The binder studied here lies across a largely hydrophobic surface of the serine dehydratase beta chain from Pseudomonadota, covering a pair of strands, nearby loops and the N-terminal helix. It is a 79-residue minibinder with two helices.

Target sequence: MATSVFDLFKVGIGPSSSHTVGPMRAAKLFAQQLQANGQLTSCAHVQCDLLGSLGATGLGHGSGRAVVLGLMGHAPDTVPLDLIPGWMEAVARRGRLSLMGLHDIRFDLPRDLRFRPAERLPFHPNALRLTACDAQGHNLLQRTYYSVGGGFVISDDAASDVGAL

Starting binder: GELMRAFDRILPAVRVYEETHASYARRIMAAMASPEVSEEEVRALIAEFYRVMAELRATVEARQAEFSRLRREWRRRNQ

Backbone model:
């Protein structure tokens, strides 16, 4: 048995990427929560707000691509890199993605992926907010995530807590 | 407040994790490139890397759990 040293660096403990690894993990956690709540098939669309520093610099670092891949159920250490361009082209063209690879939803990149650098949350500058809605526009799930480095993501379950600080 | 302080305690643990990872990456690559370092020594360094990073990850996760507990408590008080 020989594990290549290069395999060592494929794990999600490589150099932290607060703009790619964290957002992908956050988006996957969100989609997994929808599934765990029995809400996956009720979901008609998702909105992603990239906030603060993440909103200011995320486009240049591929944060939006990371969110799309995470919603589709991919993880940073296992996503097949050579397939990403085709998947991203299909999402851009169709305005739809498959949550966890199981349920097709609307995800129109210009409408549903928003960069909001002026909205800064109190705990950390690298923040994103994900909102899932049913076909009638009712909120199914809303979560805030902080991408704090090292691939670590802090979830904030309290969706209505904007003024707590 | 208490929530902000709990959150802020996570950040130093993440920094230690990142710096330690970077340090091990450099040490392992250097060891692999050196004709004076045996295969056994490289394997020992890699084993040490995994052990140390697991401990540092556990520290980050414990501080995350503390923040989460305090956050739930705050929510209950403000229902």

All structures and binding effects are computed estimates that no experiment has tested. Each mutant changes the current lead, initially the starting binder.

Problem. Binder Ile10 rests on target Ile154, while Ile46 grazes target Val5. What follows from leucine in place of Ile10 and glutamate in place of Ile46?

Solution. Computed binding goes down sharply, and no reliable pose emerges. A charge beside a hydrophobic patch may be costly, though the reshaped side chain at 10 could also matter.

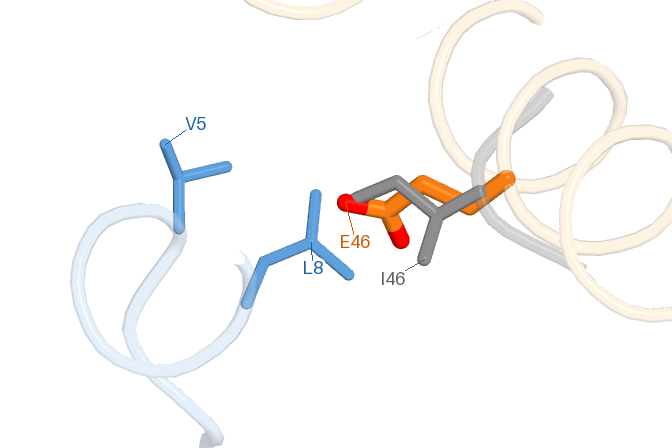
Glutamate in place of Ile46 near target Val5 and Leu8, with the old side chain gray, the new orange and the target blue. The close-ups each come from a single predicted structure, whose polar contacts are dashed; the text follows the consensus of the predictions, so the two can differ.

Problem. Binder Val14 sits against target Val148, Gly149 and Phe152. How does threonine in place of Val14 fare, again with leucine in place of Ile10?

Solution. The predicted effect is strongly negative, leaving the pose uncertain. Threonine may bury an unpaired hydroxyl, but the leucine common to both mutants is also suspect.

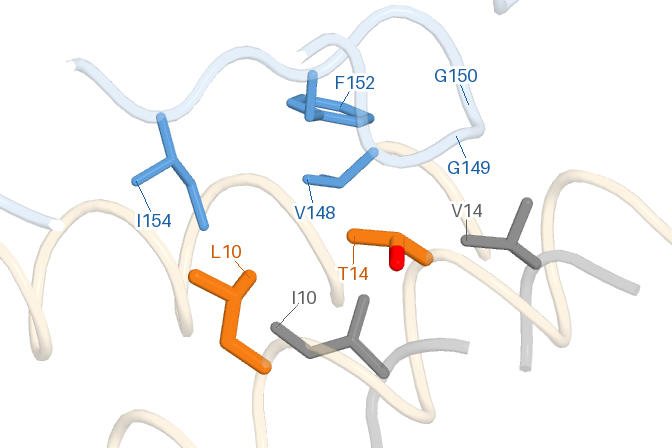
Threonine in place of Val14 and leucine in place of Ile10, near target Val148, Phe152 and Ile154.

Problem. Binder Tyr17 touches target Phe152; Gln64 hydrogen-bonds to the target's Val153 backbone and meets Ile154. What about phenylalanine in place of Tyr17 and arginine in place of Gln64?

Solution. The pair is computed to be unfavorable. Both positions keep their contacts, while binder Ile28 loses target Leu8. Charge may suit this nonpolar strand poorly, but the contacts leave the cause unclear.

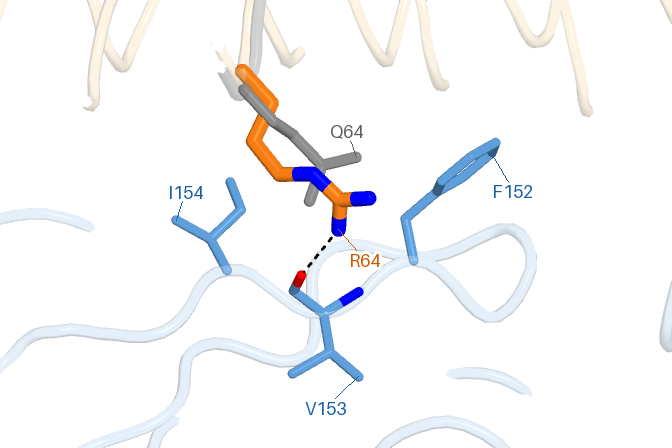
Arginine in place of Gln64 beside target Phe152, Val153 and Ile154.

Problem. Binder Phe7 nestles among target Phe123, His124, Tyr146, Val148 and Ile154. Glu18 touches target Ser16, Gly149 and Gly150, hydrogen-bonding to the Gly150 backbone. What happens with glutamine in place of Phe7 and lysine in place of Glu18?

Solution. This is predicted to be highly deleterious, and the binder cannot be placed reliably. Glutamine probably fills the pocket poorly, and lysine cannot accept a hydrogen bond as glutamate can.

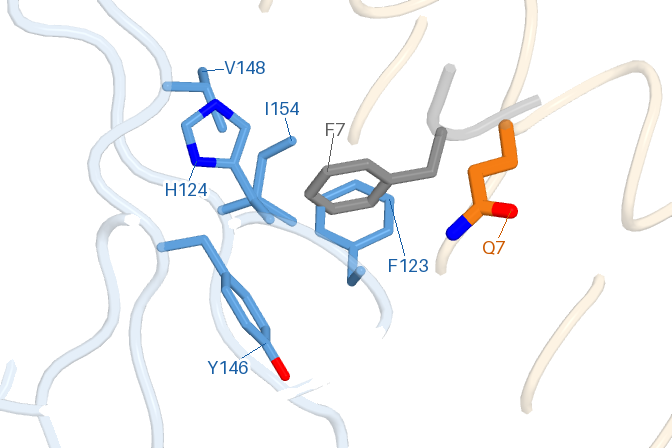
Glutamine in place of Phe7 amid target Phe123, His124 and Tyr146.

Problem. Binder Phe67 lies on target Phe123 and Ile154. What does tryptophan in place of Phe67 do, together with phenylalanine in place of Tyr17?

Solution. Computed binding goes up, making this the current lead. Phe17 retains target Phe152, Trp67 adds target Asp156 to its partners, and binder Arg75 reaches target Ala158. Since Phe17 also appeared in an unfavorable mutant, the broader indole ring is the likelier contributor.

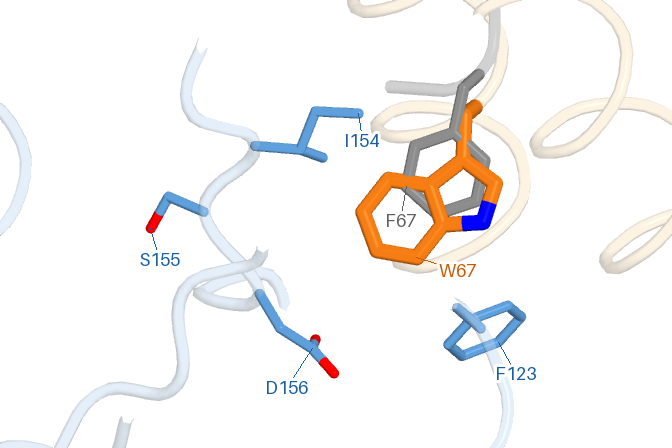
Tryptophan in place of Phe67 near target Phe123, Ile154 and Asp156.

Problem. Binder Phe49 brushes target Leu8; Arg75 touches target Ala158 and forms a salt bridge with Asp156. What comes of tryptophan in place of both Phe49 and Arg75?

Solution. The predicted effect is severely negative, with no dependable pose. Losing the charge pair, crowding at 49, or both could be responsible.

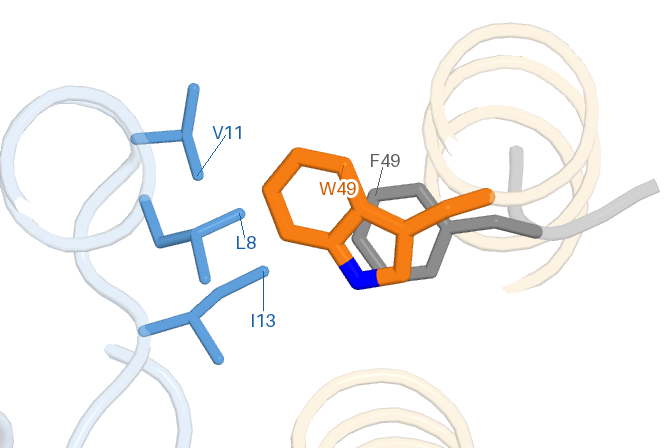
Tryptophan in place of Phe49 near target Leu8, Val11 and Ile13.

Problem. Binder Val14 lies against the target's strands, while Tyr24 has no lasting target contact. How do tyrosine in place of Val14 and glutamine in place of Tyr24 fare?

Solution. Computed binding goes down steeply, and the pose is unresolved. A large ring probably cannot fit against target Gly149, although Tyr24 might also support the binder's fold.

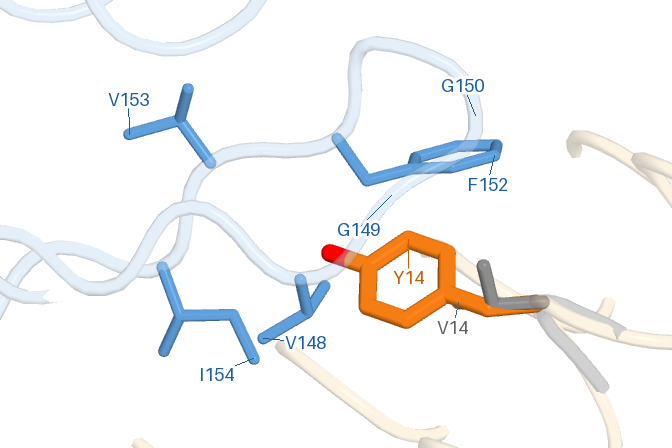
Tyrosine in place of Val14 near target Val148, Gly149 and Phe152.

Problem. Binder Phe7 occupies its pocket, and Glu18 bonds to target Gly150. What results from histidine in place of Phe7 and glutamine in place of Glu18?

Solution. The pair is computed to be very unfavorable, without a trustworthy pose. Histidine is smaller and more polar than phenylalanine, and glutamine removes a charge; either could weaken the interface.

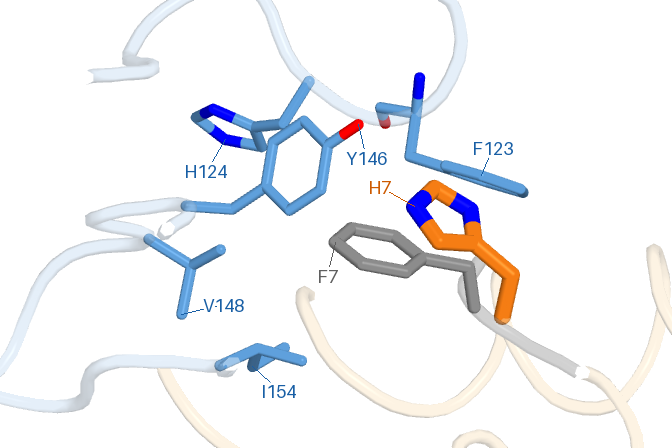
Histidine in place of Phe7 amid target Phe123, Tyr146 and Val148.

Problem. Binder Phe17 contacts target Phe152, while Arg72 has no regular partner. What about tyrosine in place of Phe17 and proline in place of Arg72?

Solution. The mutant is predicted to be strongly deleterious. Tyr17 touches target Gly150 and Phe152, and Pro72 stays off the target. The starting binder accommodated tyrosine, so proline disrupting the second helix is the likelier cause.

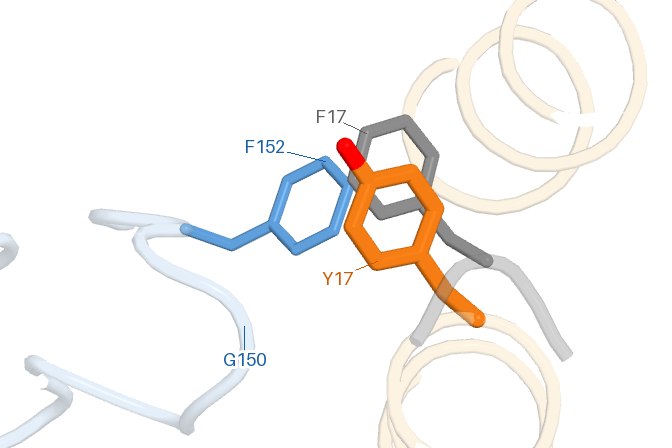
Tyrosine in place of Phe17 beside target Gly150 and Phe152.

Problem. Binder Met4 leans on target Pro122 and Phe123; Ser68 makes no steady contact. What follows from leucine in place of Met4 and glutamate in place of Ser68?

Solution. Computed binding goes down greatly. The pose shifts: Leu4 meets target Leu165, Glu68 finds no partner, and binder Phe7 loses target His124 and Tyr146. Leucine's branching, or added negative charge near the target's acidic tail, may be responsible.

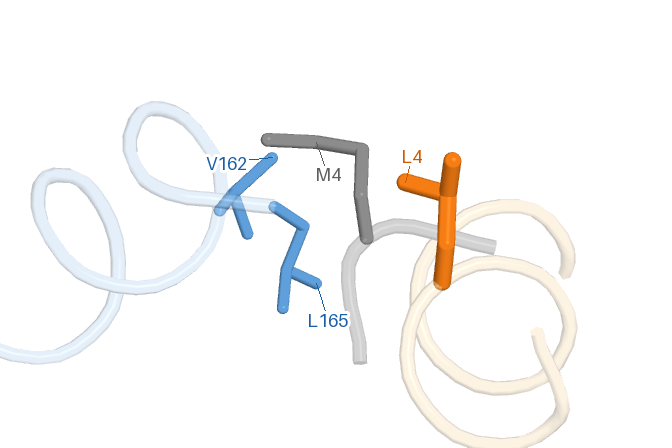
Leucine in place of Met4, with target Val162 and Leu165.

Problem. At those same positions, what do glutamine in place of Met4 and threonine in place of Ser68 do?

Solution. They are predicted to be neutral, and the current lead stays. Gln4 keeps target Phe123 but not Pro122, while Thr68 makes no consistent contact. Methionine's touch on Pro122 therefore seems dispensable.

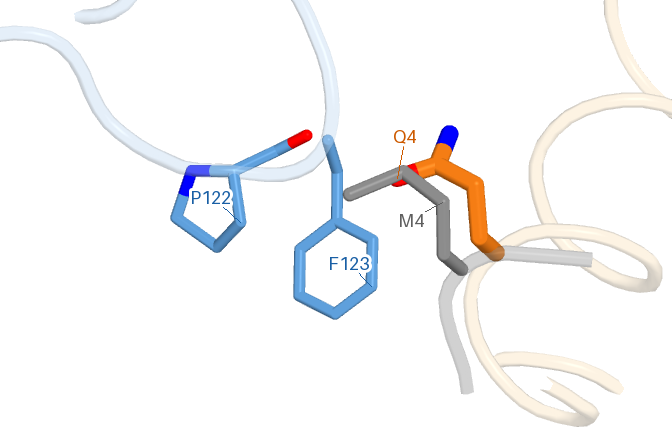
Glutamine in place of Met4 near target Pro122 and Phe123.

Problem. Binder His21 meets target Ile13, and Ala25 meets target Phe9. What happens with phenylalanine in place of His21 and glutamate in place of Ala25?

Solution. The predicted effect is heavily negative. Phe21 touches target Ile13 and Gly14, Glu25 only skims Phe9 and Pro15, and the binder shifts, pulling Leu3 and Met4 off target Phe123. Extra bulk or charge may pry the helix away.

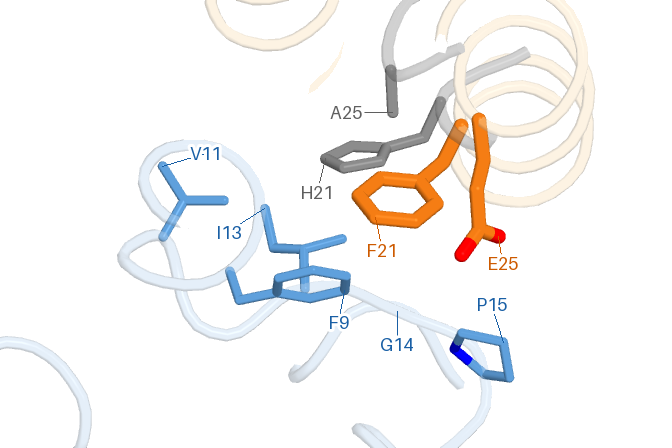
Phenylalanine in place of His21 and glutamate in place of Ala25, near target Phe9, Ile13 and Pro15.

Problem. Binder Phe7 sits beside target Tyr146, and Phe17 against target Phe152. How do tyrosine in place of Phe7 and tryptophan in place of Phe17 fare?

Solution. They are computed to be highly unfavorable, and no convincing pose forms. Like glutamine and histidine, tyrosine brings polarity into the pocket, although tryptophan's bulk could contribute too.

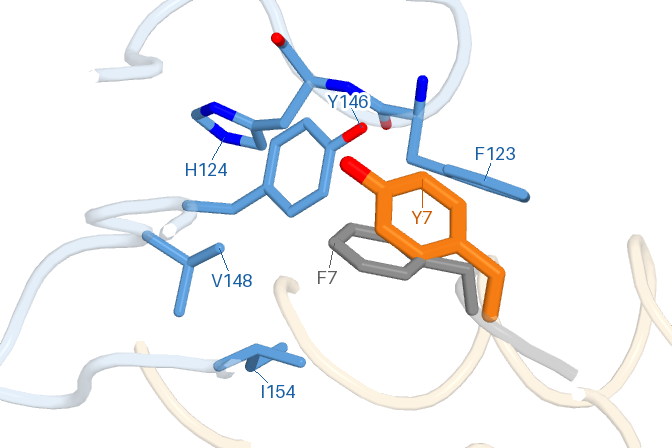
Tyrosine in place of Phe7 amid target Phe123, Tyr146 and Ile154.

Problem. Binder Arg71 forms a salt bridge with target Asp156; Arg76 has no stable contact. What about aspartate in place of Arg71 and glutamate in place of Arg76?

Solution. Computed binding goes down drastically, leaving the placement uncertain. Reversing both charges probably turns attraction to the target's acidic tail into repulsion.

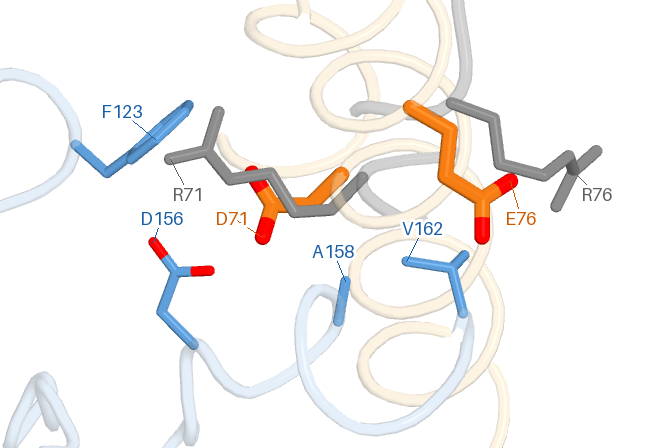
Aspartate in place of Arg71 and glutamate in place of Arg76, with target Asp156 and Ala158.

Problem. Binder Phe17 lies against target Phe152, and Arg72 stays clear of the target. What results from leucine in place of both Phe17 and Arg72?

Solution. The mutant is predicted to be very deleterious. Leu17 still touches Phe152 and Leu72 gains nothing, while binder Glu18 loses target Gly149. These small differences hardly explain the drop; an aromatic ring at 17 or positive charge at 72 may matter.

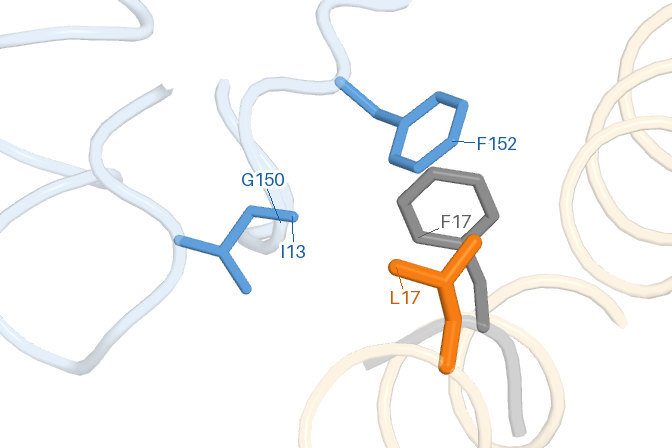
Leucine in place of Phe17 near target Ile13, Gly150 and Phe152.

Problem. Binder Met4 touches target Pro122 and Phe123; Gln64 bonds to target Val153 and meets Ile154. What do glutamine in place of Met4 and isoleucine in place of Gln64 do?

Solution. The predicted effect is positive, and this becomes the current lead. Gln4 keeps Phe123, while Ile64 gives up the hydrogen bond and contacts target Phe152 and Ile154. Gln4 was earlier part of a neutral pair, so better hydrophobic packing at 64 is the probable reason.

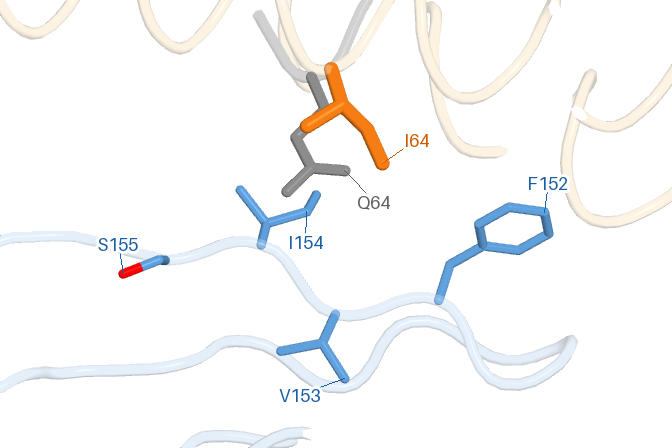
Isoleucine in place of Gln64 beside target Phe152, Val153 and Ile154.

That mutant is the best overall, carrying Gln4, Phe17, Ile64 and Trp67, with a confidently modeled interface and better predicted binding than the start.

Final binder: GELQRAFDRILPAVRVFEETHASYARRIMAAMASPEVSEEEVRALIAEFYRVMAELRATVEARIAEWSRLRREWRRRNQ

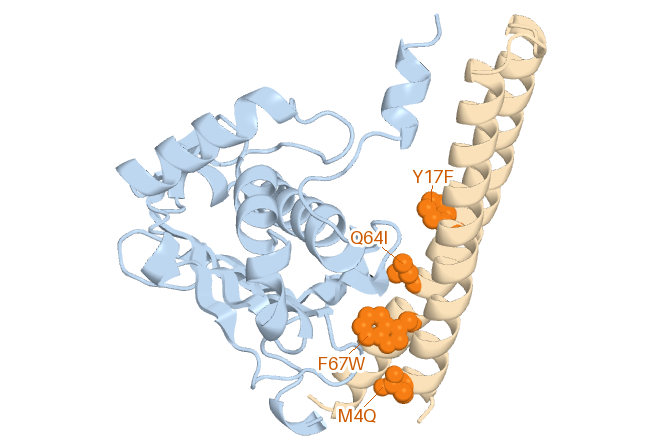
The final complex, with the target pale blue, the binder pale orange and changed side chains as orange spheres.

Against this target, the predictions favor hydrophobic coverage of Phe123, Val148, Phe152 and Ile154. On the binder, that means phenylalanine at 7 and 17, isoleucine at 10 and 64, compact valine at 14 and tryptophan at 67. They also favor Glu18 bonding to target Gly150, small Ala25 against target Phe9, nonpolar residues at 46 and 49 facing target Val5 and Leu8, and arginines at 71 and 75 beside target Asp156 and Asp157. Because changes came in pairs, each preference is an inference. The predictions argue against polar groups at 7, extra bulk at 14 or 25, acids facing the target's acidic tail, and proline within a helix.